Engineer: The target is a polymerase beta nucleotidyltransferase domain-containing protein from an unclassified Comamonas: MWGYARFTELGLLIQVAAQVKTDMTLINIQQLKEIGPEIRAMALTHGCINPRIFGSVASGSNMASSDIDIVIDALPGTSLLAIIRLEAALQERFQLPFQVLTAKSLPIAWRNKALATAVSI

The starting binder is: QEEEERIDRALNQILEAFNEALDKVPEEEQEEDMAKYIEDISKARKKAKDNPIASRILKLALYILEKIYRMMRRL

Where do they meet?

Analyst: Binder helix 1 runs past target Leu80, Leu81 and Pro107, and helix 2 reaches target Trp110 and Lys113. Helix 3 covers the target's hydrophobic Phe54, Ile84 and Leu101 and pairs with its acidic Asp67, Asp69 and Glu87. Structures and outcomes are computed rather than measured, with each change judged by a prediction model's interface score. Residues numbered above 75 are the target's; the rest are the binder's unless marked.

Engineer: What do S42K, R70K and R74K do?

Analyst: The variant ranks about level, so the start remains the running best. Lys74 keeps the salt bridges to target Asp67 and Asp69, while Lys70 trades a hydrogen bond to Gln99 for a bridge to target Asp67. Position 42 makes no steady contact.

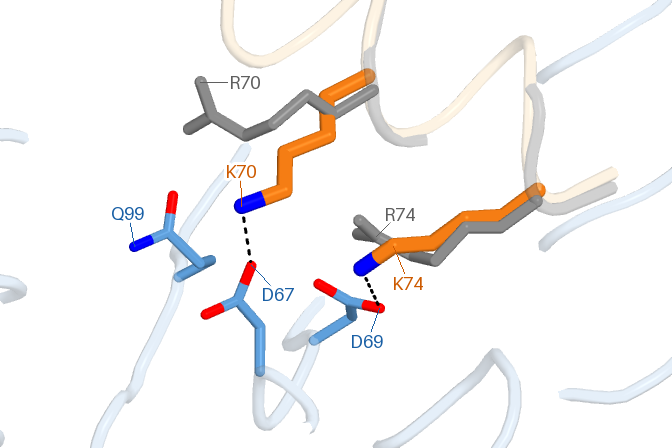
R74K and R70K near target Asp67, Asp69 and Gln99, with old side chains gray, new ones orange and target residues blue. These views use one predicted model apiece and draw its polar contacts as dashes; the text counts only contacts that most of the models share.

Engineer: And D8I, L11D, E27A and L60N?

Analyst: That ranks far lower. Ile8 cannot hydrogen-bond to Leu80's backbone as aspartate does, and Ala27 loses the Lys113 salt bridge. Asp11 also puts a charge against hydrophobic Leu80, probably adding to the cost.

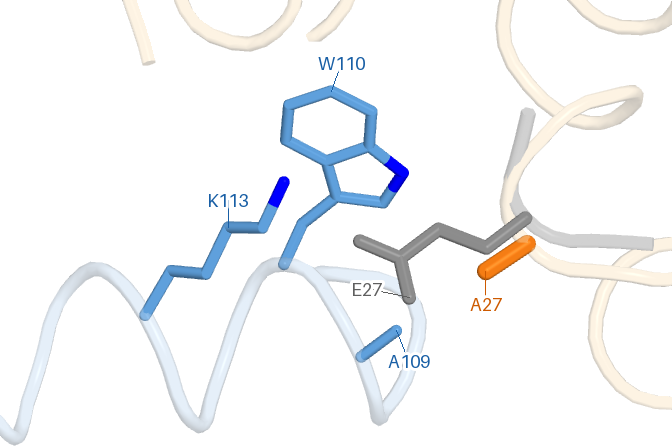
E27A beside target Ala109, Trp110 and Lys113.

Engineer: How about I7L, D23E and K67E?

Analyst: This is expected to be a much weaker binder. Lys67 pairs with Glu87 and hydrogen-bonds to Val100's backbone. Glutamate loses both links and brings like charges together, which may explain why the pose shifts.

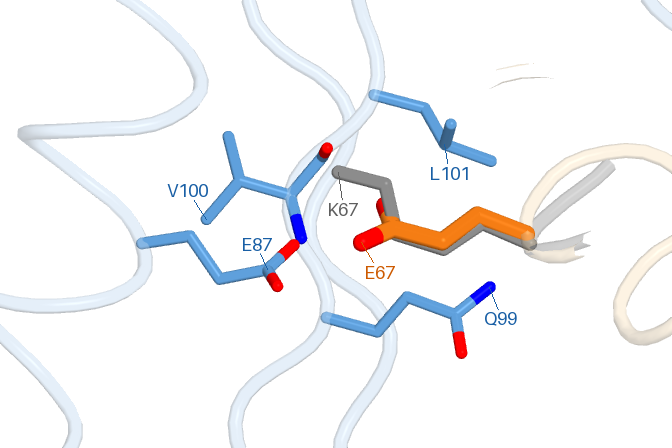
K67E near target Glu87 and Val100, with the old binder laid onto the new pose.

Engineer: What about D8T, N12L, E27K and M72I?

Analyst: It is far inferior by the score. All four positions still touch the target, but position 8's hydrogen bond and position 27's salt bridge disappear. Packing alone seems a poor substitute for those polar links.

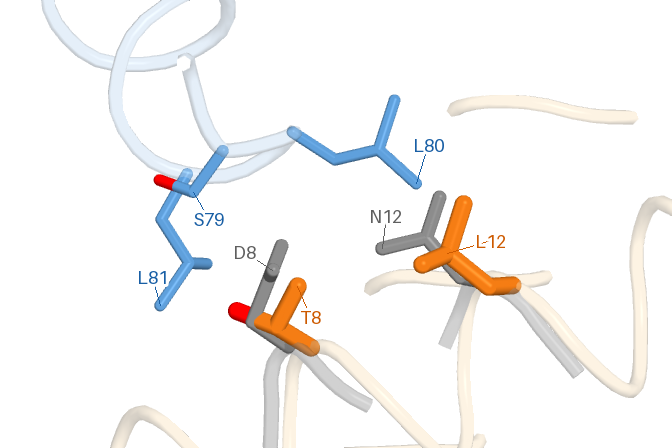
D8T and N12L beside target Ser79, Leu80 and Leu81.

Engineer: L22N, E27R, R70M and M71Y?

Analyst: The variant ranks lower. Tyr71 gains contacts with Trp110 and Ala114, but Asn22 only grazes Pro107, Met70 loses the Gln99 bond, and Arg27 sits near positively charged Lys113. The losses apparently outweigh the gain.

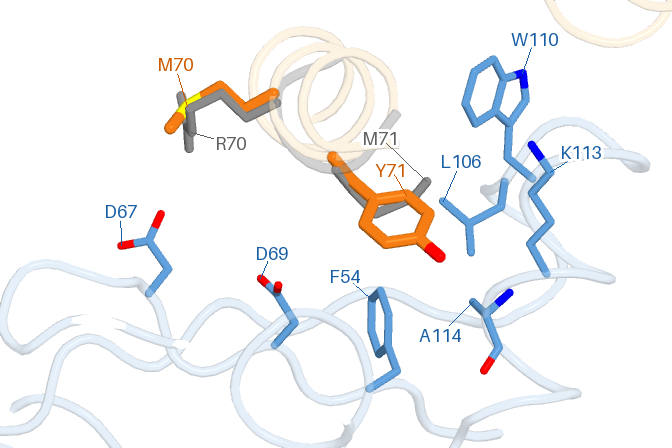
M71Y and R70M near target Phe54, Trp110 and Ala114.

Engineer: What happens with Y63N, R70Q, M72K and L75K?

Analyst: It ranks far lower, with no reliable placement on the target. Met72 and Leu75 normally lie against Trp110, so charging them plausibly spoils a hydrophobic patch, though Tyr63 and Arg70 also supply hydrogen bonds.

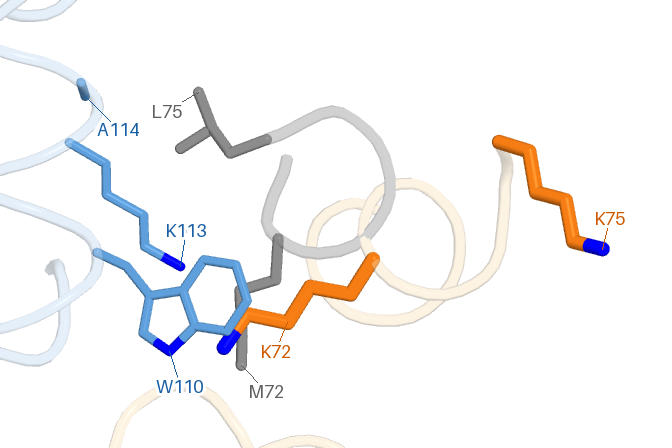
L75K and M72K near target Trp110 and Ala114, laid onto the earlier design's pose.

Engineer: And I7Y, N19T, L60Y and R74Y?

Analyst: A weaker binder is expected. Tyr60 gains packing against Leu81 and Ile84, but Tyr7 hardly reaches Leu81, and Thr19 loses the bond to Lys104's backbone. Tyr74 gives up its salt bridges, though Arg70 picks up target Asp69.

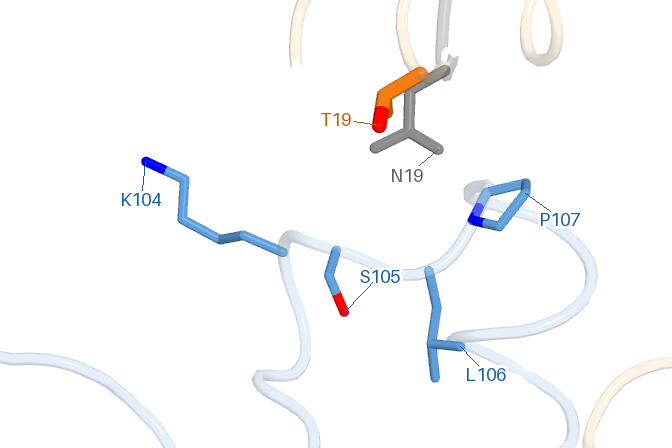
N19T beside target Lys104 and Ser105.

Engineer: How do D8Y, L22Y, I64F and R74Y fare?

Analyst: They rank far lower. The pose is too uncertain to show why. Aromatic rings may crowd Pro107 and Ile84, where Leu22 and Ile64 fit, and the charged groups of Asp8 and Arg74 are gone.

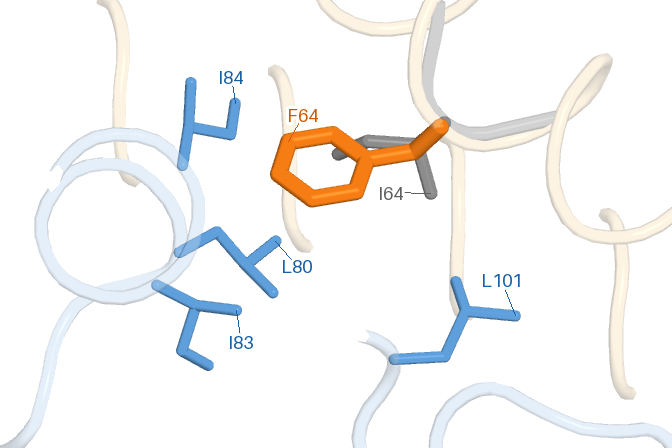
I64F near target Leu80 and Ile84, laid onto the earlier design's pose.

Engineer: L22V, I68V and M71W?

Analyst: The ranking is essentially unchanged. Both valines preserve their positions' contacts. Trp71 reaches further than methionine, adding target Asp69, Ile70, Val71 and Leu101, so more contact need not mean a better design.

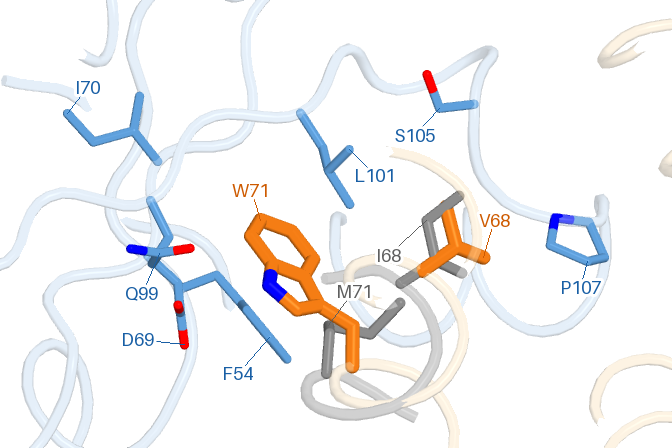
M71W and I68V near target Phe54, Asp69 and Leu101.

Engineer: What about L15I, L22F and M72T?

Analyst: This variant is inferior by the score. Ile15 moves from Leu80 to Ser105, and Phe22 loses Pro107, while Thr72 still meets Trp110. An aromatic ring may fit position 22 poorly.

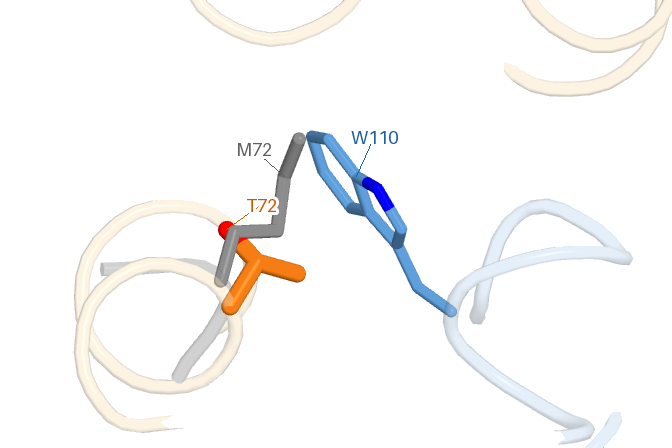
M72T beside target Trp110.

Engineer: And D23E, E27W, R70N and M72R?

Analyst: It ranks lower. The hydrogen bonds to Ile108's backbone and Gln99 vanish, as does the Lys113 bridge. Trp27 and Arg72 both rest against Trp110, apparently without compensating.

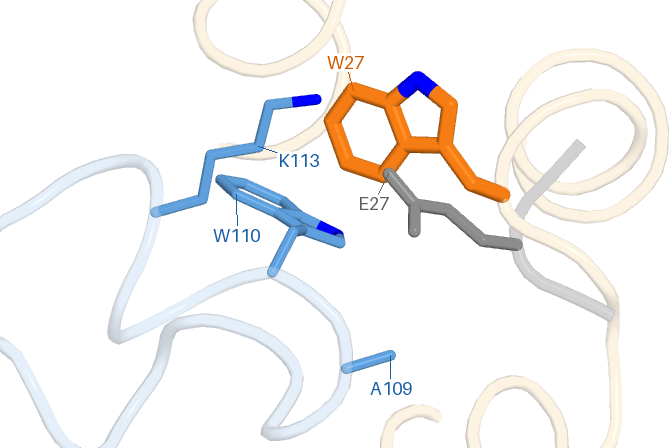
E27W beside target Ala109, Trp110 and Lys113.

Engineer: What do L22I, D23N and Y69L give?

Analyst: Roughly a tie, leaving the start as the running best. Ile22 holds Pro107, and Asn23 keeps the backbone bond to Ile108 while adding packing there. Position 69 has no steady target contact either way.

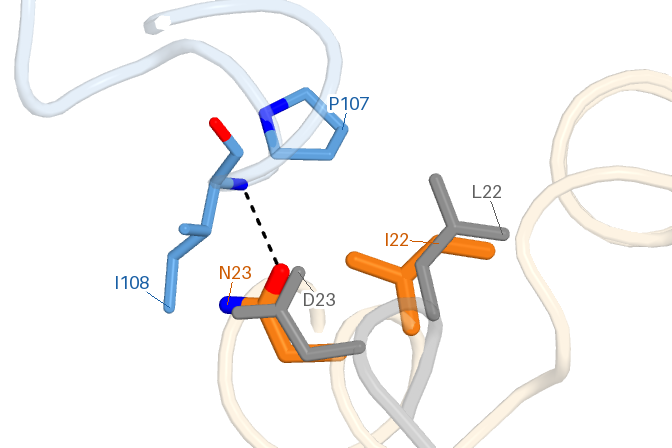
D23N and L22I beside target Pro107 and Ile108.

Engineer: E4A, N19R, Y63A and R74E?

Analyst: This also ranks about the same, despite losing Glu4's bridge to Arg85, Tyr63's bond to Glu87 and Arg74's bridges. Arg70 now pairs with target Asp69, and Arg19 adds contact with Leu106, which may offset the losses.

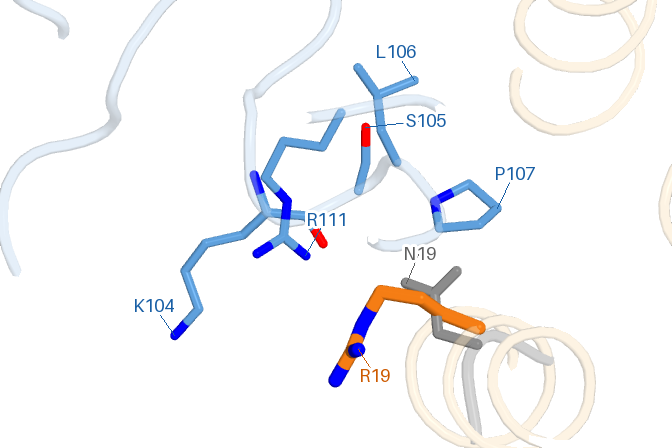
N19R near target Lys104, Leu106 and Arg111.

Engineer: How about D23N, L58Y and M71A?

Analyst: The variant ranks higher and becomes the running best. Asn23 adds Ile108 packing, while Tyr58 makes no steady contact. Ala71 keeps target Phe54 but leaves Leu106; Leu75 now reaches that phenylalanine too, and Ile64 meets Leu80. A smaller residue may let helix 3 settle, but no mutation is isolated.

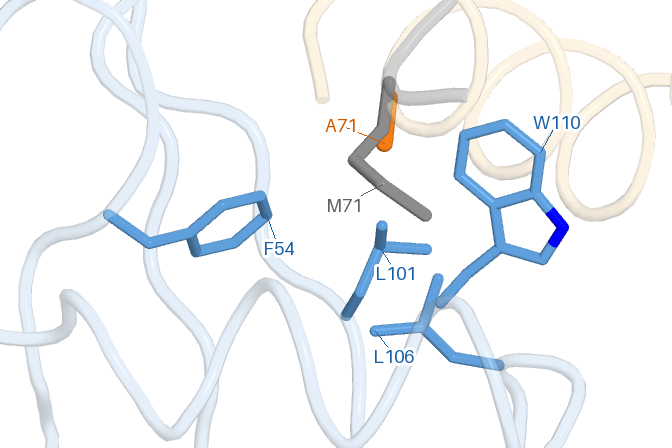
M71A near target Phe54, Leu101, Leu106 and Trp110.

Engineer: On that background, N19L, L22I, E31I and S55A?

Analyst: This is expected to be a stronger binder, and all four mutations carry forward. Where Asn19 only brushes the target, Leu19 lies against Ser105 and Pro107. Ile31 turns a glancing contact with Trp110 into packing, Ile22 retains Pro107, and Ala55 stays off the interface. Better hydrophobic cover of those two rings is a plausible reason.

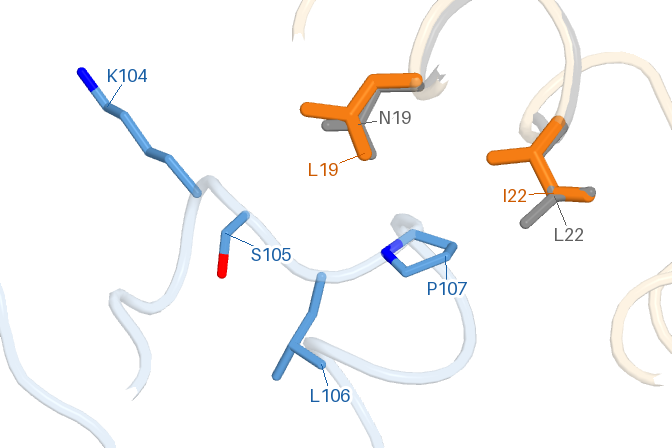
N19L and L22I beside target Ser105 and Pro107.

Engineer: What about L60M, K67V and L75D?

Analyst: It ranks far below the new running best, without a dependable pose. Valine cannot make Lys67's polar links, and Asp75 puts a charge where leucine meets target Phe54, Trp110 and Ala114. Either could be responsible.

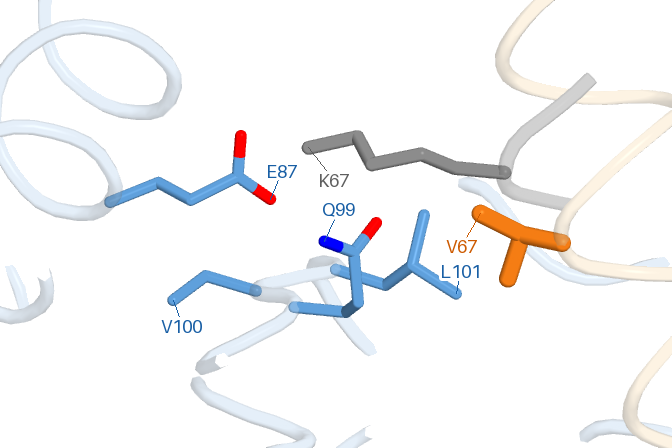
K67V near target Glu87 and Val100, laid onto the earlier design's pose.

Engineer: And D8P, K67A, I68V and L75K?

Analyst: That is far inferior by the score, and its placement is uncertain. Proline removes Asp8's hydrogen-bonding group and may distort helix 1. Ala67 cannot pair with Glu87, and position 75 again takes a charge.

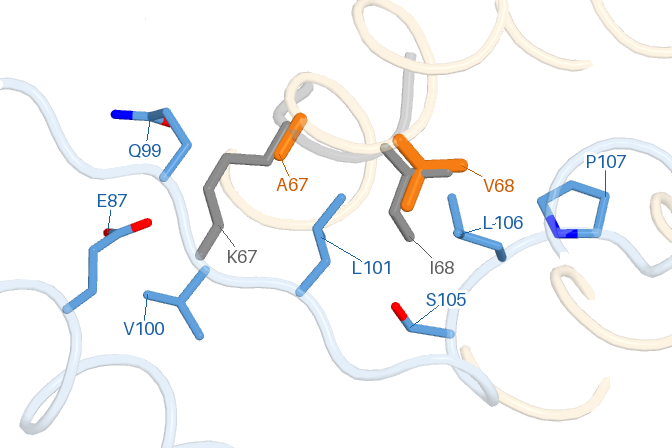
K67A and I68V near target Glu87 and Ser105, laid onto the earlier design's pose.

Engineer: N23H, E27D and Y63F?

Analyst: A much weaker binder is expected, with no trustworthy pose to explain it. Phe63 lacks the hydroxyl that bonds to Glu87, although an earlier variant tolerates alanine there. Perhaps Asp27 falls short of Lys113, or His23 fits Ile108 poorly.

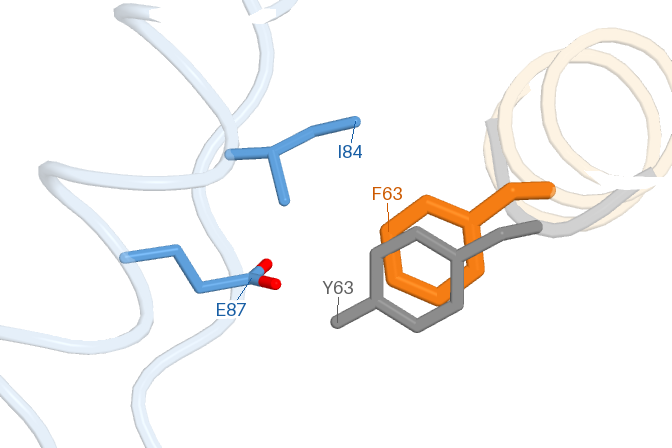
Y63F near target Ile84 and Glu87, laid onto the earlier design's pose.

Engineer: Which design is best overall?

Analyst: The one carrying N19L, L22I, D23N, E31I, S55A, L58Y and M71A, which ranks far above the start and has a confidently predicted interface: QEEEERIDRALNQILEAFLEAINKVPEEEQIEDMAKYIEDISKARKKAKDNPIAARIYKLALYILEKIYRAMRRL

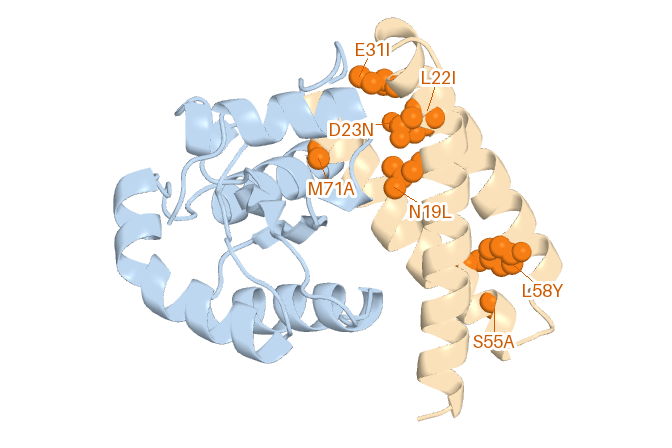
The final complex, with the target pale blue, the binder pale orange and side chains that differ from the start as orange spheres.

Engineer: What does this target want from a binder?

Analyst: The predictions favor aliphatic side chains at binder positions 19, 22 and 31, with Met72 and Leu75, around target Pro107, Trp110 and Phe54. Alanine suffices at 71. They also favor polar anchors: Asp8 and Asn23 to the backbones of Leu80 and Ile108, Glu27 to Lys113, and Lys67 to Glu87 and Val100. Glu4, Tyr63 and Arg74 appear more negotiable.

Because the mutations come in groups, individual roles remain inferences. Still, every variant replacing Asp8, Glu27, Lys67 or Met72 ranks lower, as does every one with a charge at 75 or an aromatic ring at 22, so the predictions favor avoiding those changes.